# Designing a minibinder against a DUF5615 domain-containing protein

The target is a DUF5615 domain-containing protein from Acidimicrobiia.

Target sequence: MKLLLDEMHSPTVARVLQESGHDVHAVSSDPLLRGMADADLLLFAAETHRAIVTENVRDFAKLISRRATLDAPHPNVIFTGRNRFNRRTAAYPANLIAALDHFLRQPPVEGHSWVWWLQAPS

Starting binder: MTPYEQAAQRFVRAKRPSLQTVDQVMEFLEEALPDITDPEEWAEIRAELEKLTPDEQLALAFDLIKASQ

Predicted structure:
């Protein structure tokens, strides 16, 4: 499974996951993607077969809500809740790296048009 | 429902929704709908979710998000 890491997340997350052998692309590391509107970023993620990883729950949930309510195809999204994966705490980004590594090694979902609320590894 | 809509639902239903528990759906909704601050309204939303299957809970969650706009 391939990921697209939204600009808000530390580039350290992508770097560590790449070192672990995962296919993770960071928006923050790609000049062609930085500043891209959220809707265009979702389209890019779908076209490149990447699940987008984002903490911007409000904006991305709204963008996919019309398609989700119609059971129409939409890009795959992993939501990183701001309370659980709080960028202002000492646990971040290690907690997110561990959760995404676990997710990528044992994906609980497959195919297209899924939404995942990321949990800490059990 | 048209035959095309039925076929699209079958394909989407082959994909498992990610929101597995009412607690997870509530966490998602609280971040998706930050303008709802009334604890009594959140209690009503939770009560409705508890009556539903996981697929129905996800459907309700996105209906609420769509209705907020």
């Amino acid at each position: 499974m391939k990921l697209l890491l939204d600009e808000m997340h530390s580039p350290t997350v992508a770097r560590v996951l790449q070192e672990s052998g995962h296919d993770v692309h960071a928006v923050s590391s790609d000049p062609l993607l930085r500043g891209m509107a959220d809707a265009d970023l979702l389209l890019f993620a779908a076209e490149t077969h990447r699940a987008i990883v984002t903490e911007n729950v409000r904006d991305f949930a709204k963008l996919i809500s019309r398609r989700a309510t119609l059971d129409a195809p939409h890009p795959n999204v992993i939501f990183t809740g701001r309370n659980r994966f709080n960028r202002r705490t000492a646990a971040y980004p290690a907690n997110l790296i561990a959760a995404l590594d676990h997710f990528l090694r044992q994906p609980p979902v497959e195919g297209h048009s899924w939404v995942w609320w990321l949990q800490a590894p059990s | 429902m048209t035959p095309y809509e039925q076929a699209a639902q079958r394909f989407v239903r082959a994909k498992r929704p990610s929101l597995q528990t009412v607690d997870q759906v509530m966490e998602f909704l609280e971040e998706a709908l930050p303008d709802i601050t009334d604890p009594e309204e959140w209690a009503e939303i939770r009560a409705e979710l508890e009556k539903l299957t996981p697929d129905e809970q996800l459907a309700l969650a996105f209906d609420l998000i769509k209705a907020s706009q």

All structures and binding effects described here are predicted by computation, and none is measured.

## Helix 2

Each candidate is compared with the template, the best design so far. The first mutation is E31V. Binder E31 lies against target V57, G81, R82 and W117 and hydrogen-bonds to the R82 backbone. The mutation is predicted to make binding far worse. No reliable pose emerges, but a short, nonpolar valine probably cannot replace glutamate's reach and hydrogen bonding.

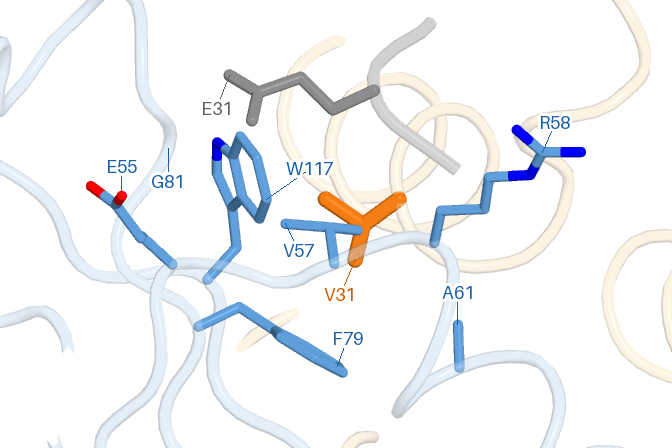
E31V is overlaid on the template's pose near target V57, G81 and W117, with the old side chain gray, the new one orange and the target blue. The close-ups each come from a single predicted structure, whose polar contacts are dashed; only those that persist from model to model count as bonds in the text.

F28Y adds a hydroxyl to a binder ring that contacts target V57, A61, F79 and W117. In this variant, the modelled interaction is greatly weakened. The complex is too uncertain to show new contacts, though this nonpolar patch may offer the hydroxyl neither room nor a partner.

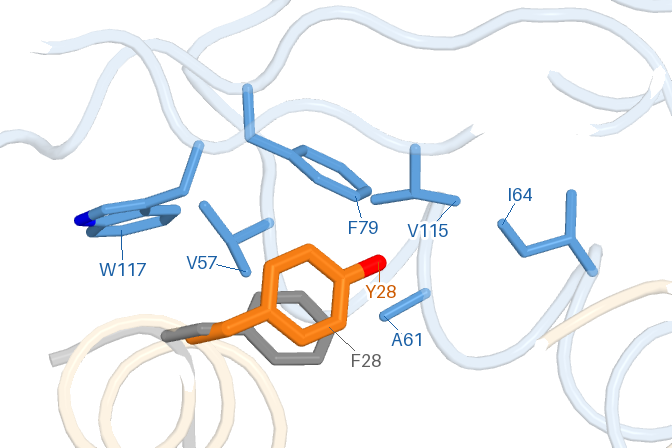
F28Y is overlaid on the template's pose among target V57, A61, F79 and W117.

F28M puts a flexible chain in place of the same ring. If it is made, the binder is expected to bind worse. The pose shifts, and methionine keeps target V57 and W117 but loses A61 and F79. The site seems to need phenylalanine's shape as well as its hydrophobicity, and the starting design remains the template.

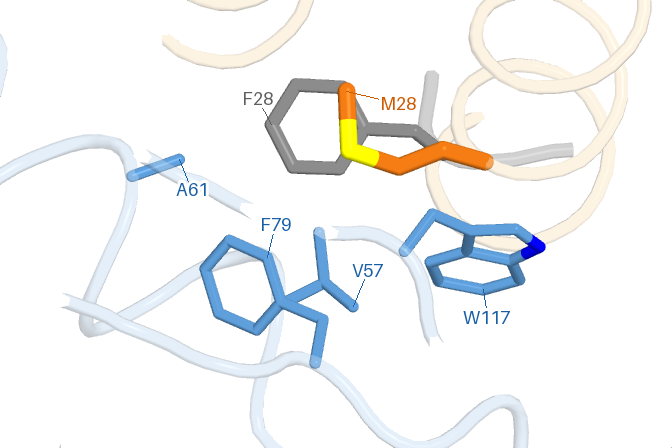
M28 of the F28M variant is shown with target V57, A61, F79 and W117.

## Helices 3 and 4

E41R reverses a charge in binder helix 3, where E41 has no stable contact with the target. The binder bearing it outperforms the template in the prediction. R41 makes no stable contact either, while binder R16, P17 and L19 meet target S113, V109 and P108, and other contacts of S18 and L19 lapse. These distant changes do not clearly explain the gain. E41R is carried forward.

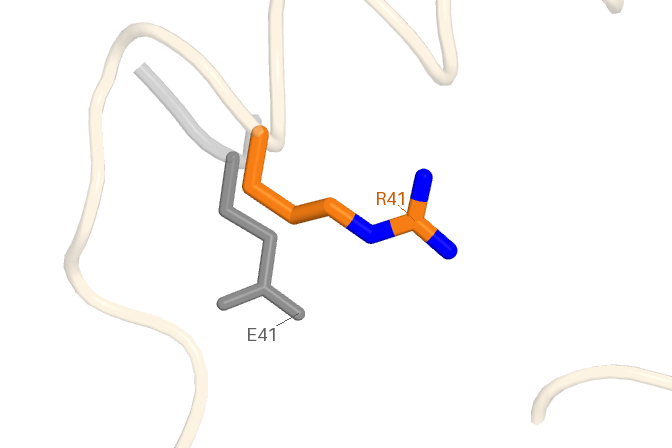
E41R is shown with no target residue close enough to draw.

A59K replaces a helix 4 alanine that has no steady target partner. Should it be made, predicted recognition improves. K59 only grazes target T69, but the pose shifts, bringing binder P3 and Y4 against target L43. The benefit may therefore be indirect. A59K joins E41R in the template.

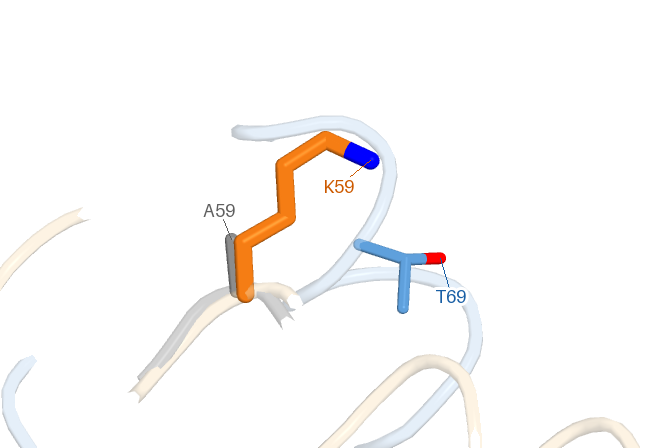
A59K is shown beside target T69.

## Position 15 in helix 1

K15F exchanges a binder lysine without lasting target contacts for an aromatic residue. It makes the computed binding far better. F15 settles against target I64, F79 and V115, and the pose shifts again: binder A7 and R10 reach target T69 and A68, while P3 and Y4 leave L43. Covering a hydrophobic patch with a nonpolar side chain in place of a charged one is the likely benefit. The template now includes K15F.

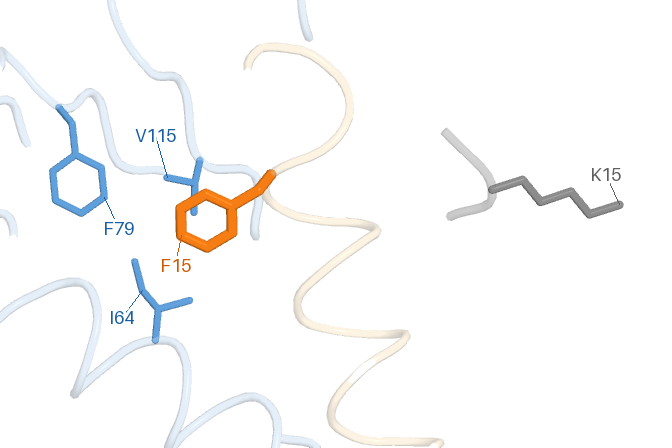
K15F is shown with target I64, F79 and V115, with the old binder overlaid on the new pose.

F15L places a smaller side chain where the ring meets target I64, F79 and V115. In this variant, the predicted interaction is preserved. L15 touches only V115, but binder F11 picks up target I64, which may compensate. Nonpolar character appears to matter more here than aromaticity. The template keeps F15.

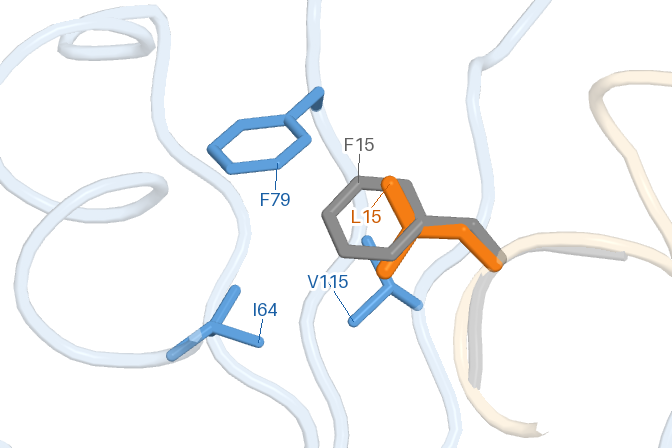
F15L is shown with target I64, F79 and V115.

## Helix 4 and the loop after helix 1

I65Y enlarges a binder residue that rests on target A61 and K62. With this mutation, the binder is expected to bind far worse. Y65 keeps those contacts, adds target S65 and hydrogen-bonds to the backbone of R58 and K62. However, binder F11, F15 and F28 lose target S65, I64 and A61, respectively. The bulky ring probably disturbs the surrounding packing at a cost that its hydrogen bonds cannot repay, and I65 stays.

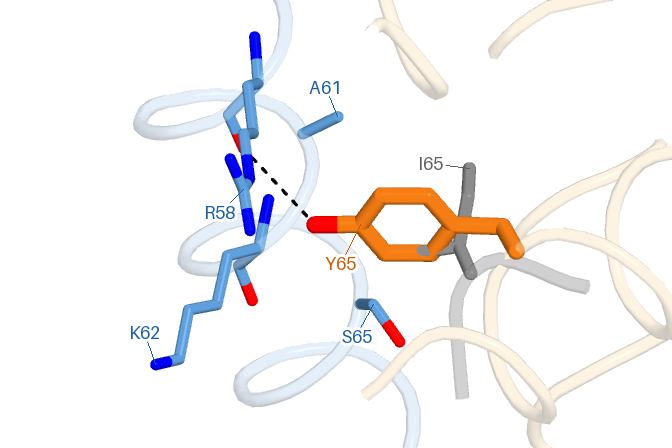
I65Y is shown with target R58, A61, K62 and S65.

L19D alters a binder loop residue that leans on target W117. The candidate bearing it falls far short of the template in predicted binding. D19 has no steady contact, and binder F15 loses target I64 and F79. A short, charged side chain is likely a poor cover for tryptophan, and the disruption seems to spread to helix 1. L19 is retained.

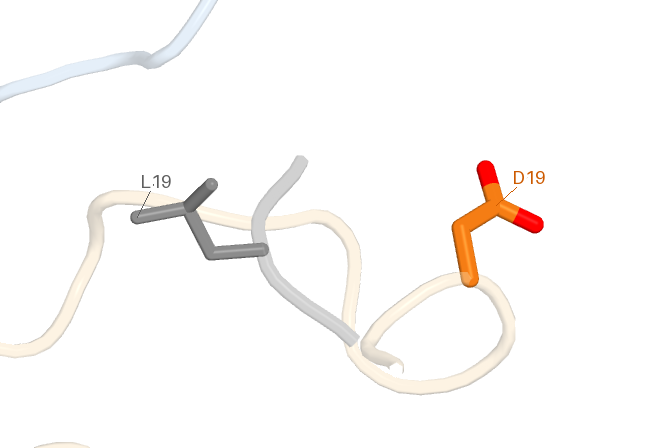
L19D is shown with the old binder overlaid on the new pose and no target residue close enough to draw.

## Helices 1 and 2

Y4E changes a binder tyrosine that no longer contacts the target consistently. Should it be made, recognition is predicted to continue about unaltered. E4 also stays clear of the target. Binder A7 and K66 lose target T69, which suggests that those contacts contribute little. The template is unchanged.

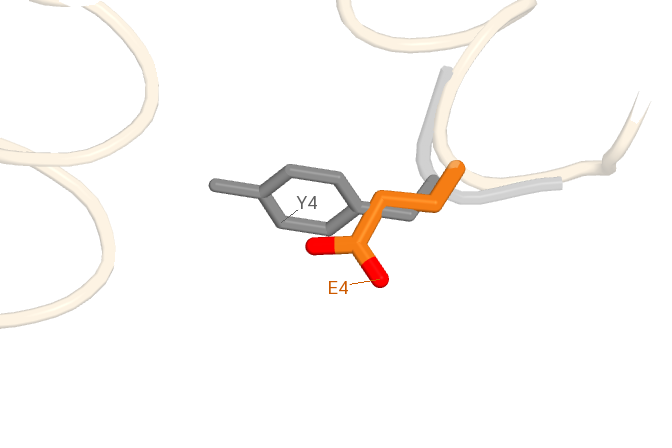
Y4E is shown with no target residue within drawing range.

F15M returns to the binder ring on target I64, F79 and V115. It makes no appreciable difference to modelled binding. Like leucine, methionine contacts only V115 while binder F11 takes up target I64, supporting the inference that several sizeable nonpolar residues can serve here. F15 remains.

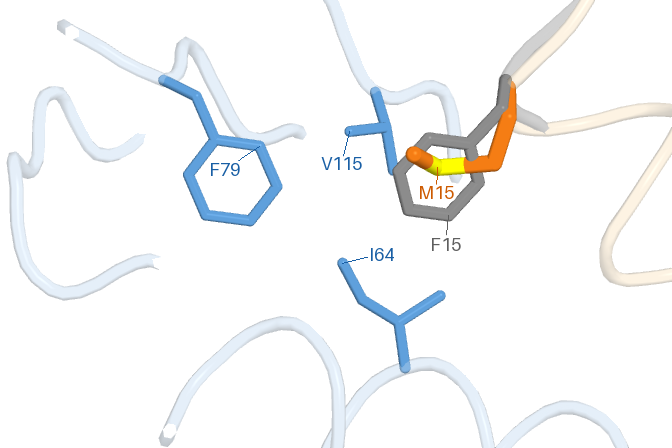
F15M is shown with target I64, F79 and V115.

E31Y replaces the binder glutamate that touches target V57, G81, R82 and W117 and now hydrogen-bonds to the backbone of both R82 and N83. In this variant, the computed interaction is weakened. Y31 preserves all of these contacts and adds a hydrogen bond to N83, while binder F28 loses target F79. The contacts offer no clear explanation. Both valine and tyrosine remove a negative charge near the target's arginines, which may matter, and E31 is kept.

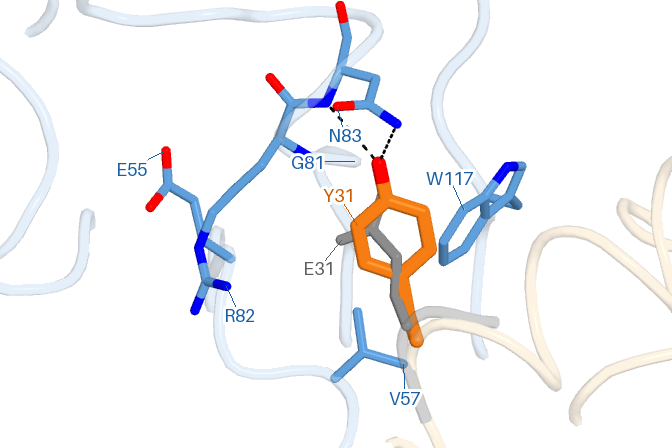
E31Y is shown with target V57, G81, R82, N83 and W117.

A14T modifies a binder residue whose backbone hydrogen-bonds to that of target V115. If it is made, the binder is expected to bind about equally well. T14 presses against V115 in place of that bond, and binder S18 also loses its hydrogen bond to V115. The added packing may offset the losses. The template retains A14.

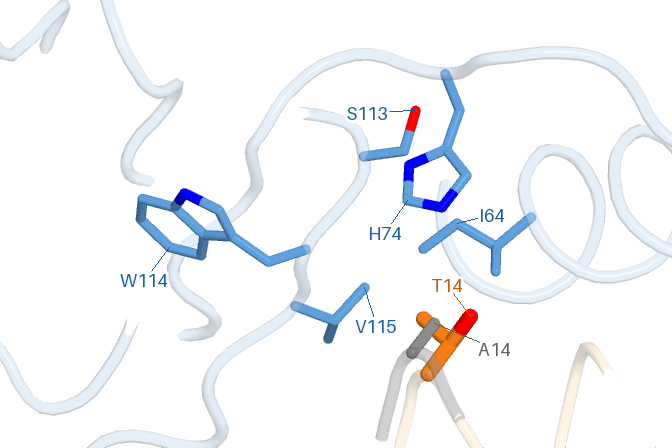
A14T is shown with target I64, H74, S113, W114 and V115.

## Helix termini

S68A removes a hydroxyl from a helix 4 serine that just brushes target K62. The binder bearing it performs like the template in the prediction. A68 has no stable target contact, so the serine probably adds little. The mutation is not adopted.

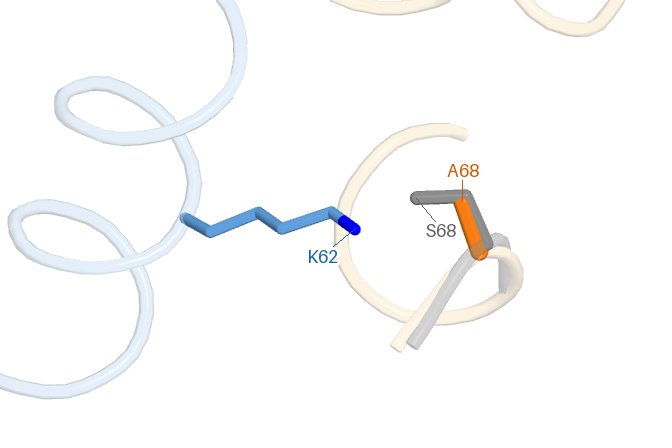
S68A is shown near target K62.

P3A replaces a proline at the start of binder helix 1 that has no persistent target contact. Should it be made, computed recognition stays much the same. Alanine makes no contact either, as suits a position outside the current interface, and the template stands.

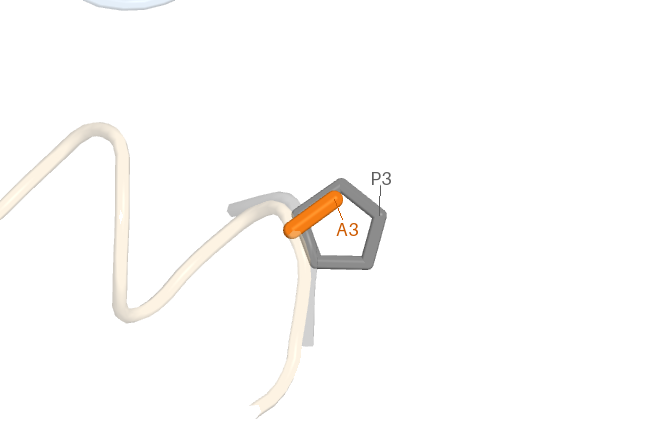
P3A is shown with no target residue near enough to draw.

P17G removes the binder proline ring that sits on target V109 and W116. It leaves predicted binding essentially unchanged. G17 only skims W116, and binder S18 loses its hydrogen bond to target V115, so this edge of the interface appears tolerant. The template keeps P17.

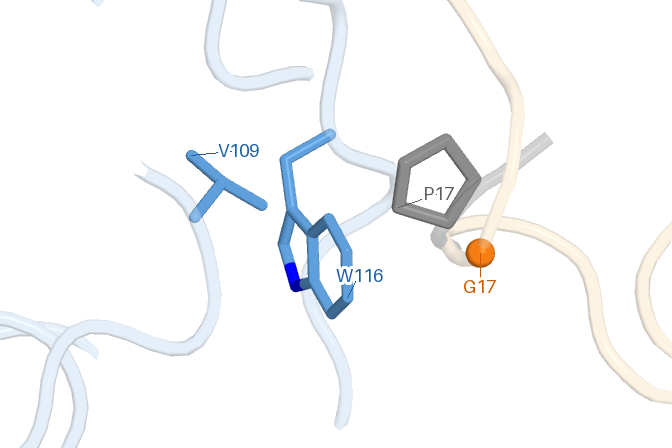
P17G is shown with target V109 and W116.

## What the target favors

The best design carries K15F+E41R+A59K. It is predicted to bind far better than the starting design, and its modelled interface is confident.

Final binder: MTPYEQAAQRFVRAFRPSLQTVDQVMEFLEEALPDITDPERWAEIRAELEKLTPDEQLKLAFDLIKASQ

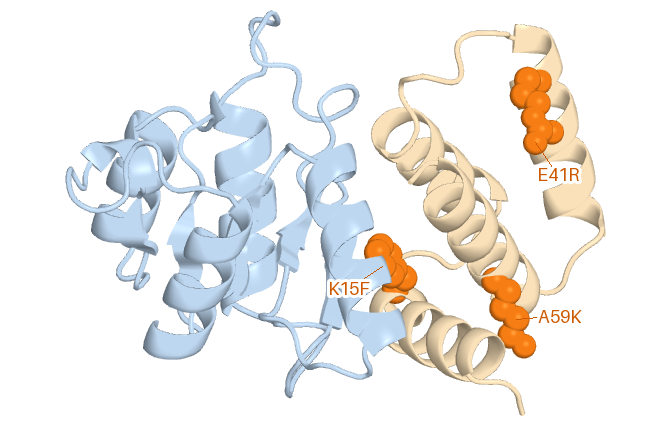
The final complex shows the target in pale blue and the binder in pale orange, with side chains that differ from the start as orange spheres.

The predictions favor close nonpolar packing across target V57, A61, I64, F79, V115 and W117. Binder position 28 prefers phenylalanine to either tyrosine or methionine. Position 15 wants a sizeable hydrophobic residue, with phenylalanine, leucine and methionine about equal. Leucine suits position 19 against target W117, and isoleucine suits position 65 against target A61 and K62.

At the polar edge, binder E31 is favored beside the backbone of target R82 and N83. The model also shows salt bridges from binder E27 to target R84 and from binder R10 to target D71, though neither binder position was mutated. R41 and K59 improve predicted binding with little or no direct contact, while binder positions 3, 4, 14, 17 and 68 tolerate the substitutions tried.

The predictions argue against lysine at binder position 15, aspartate at 19, a bulky tyrosine at 65 and the replacement of E31 by valine or tyrosine. They also caution against pursuing extra hydrogen bonds at the expense of the hydrophobic fit.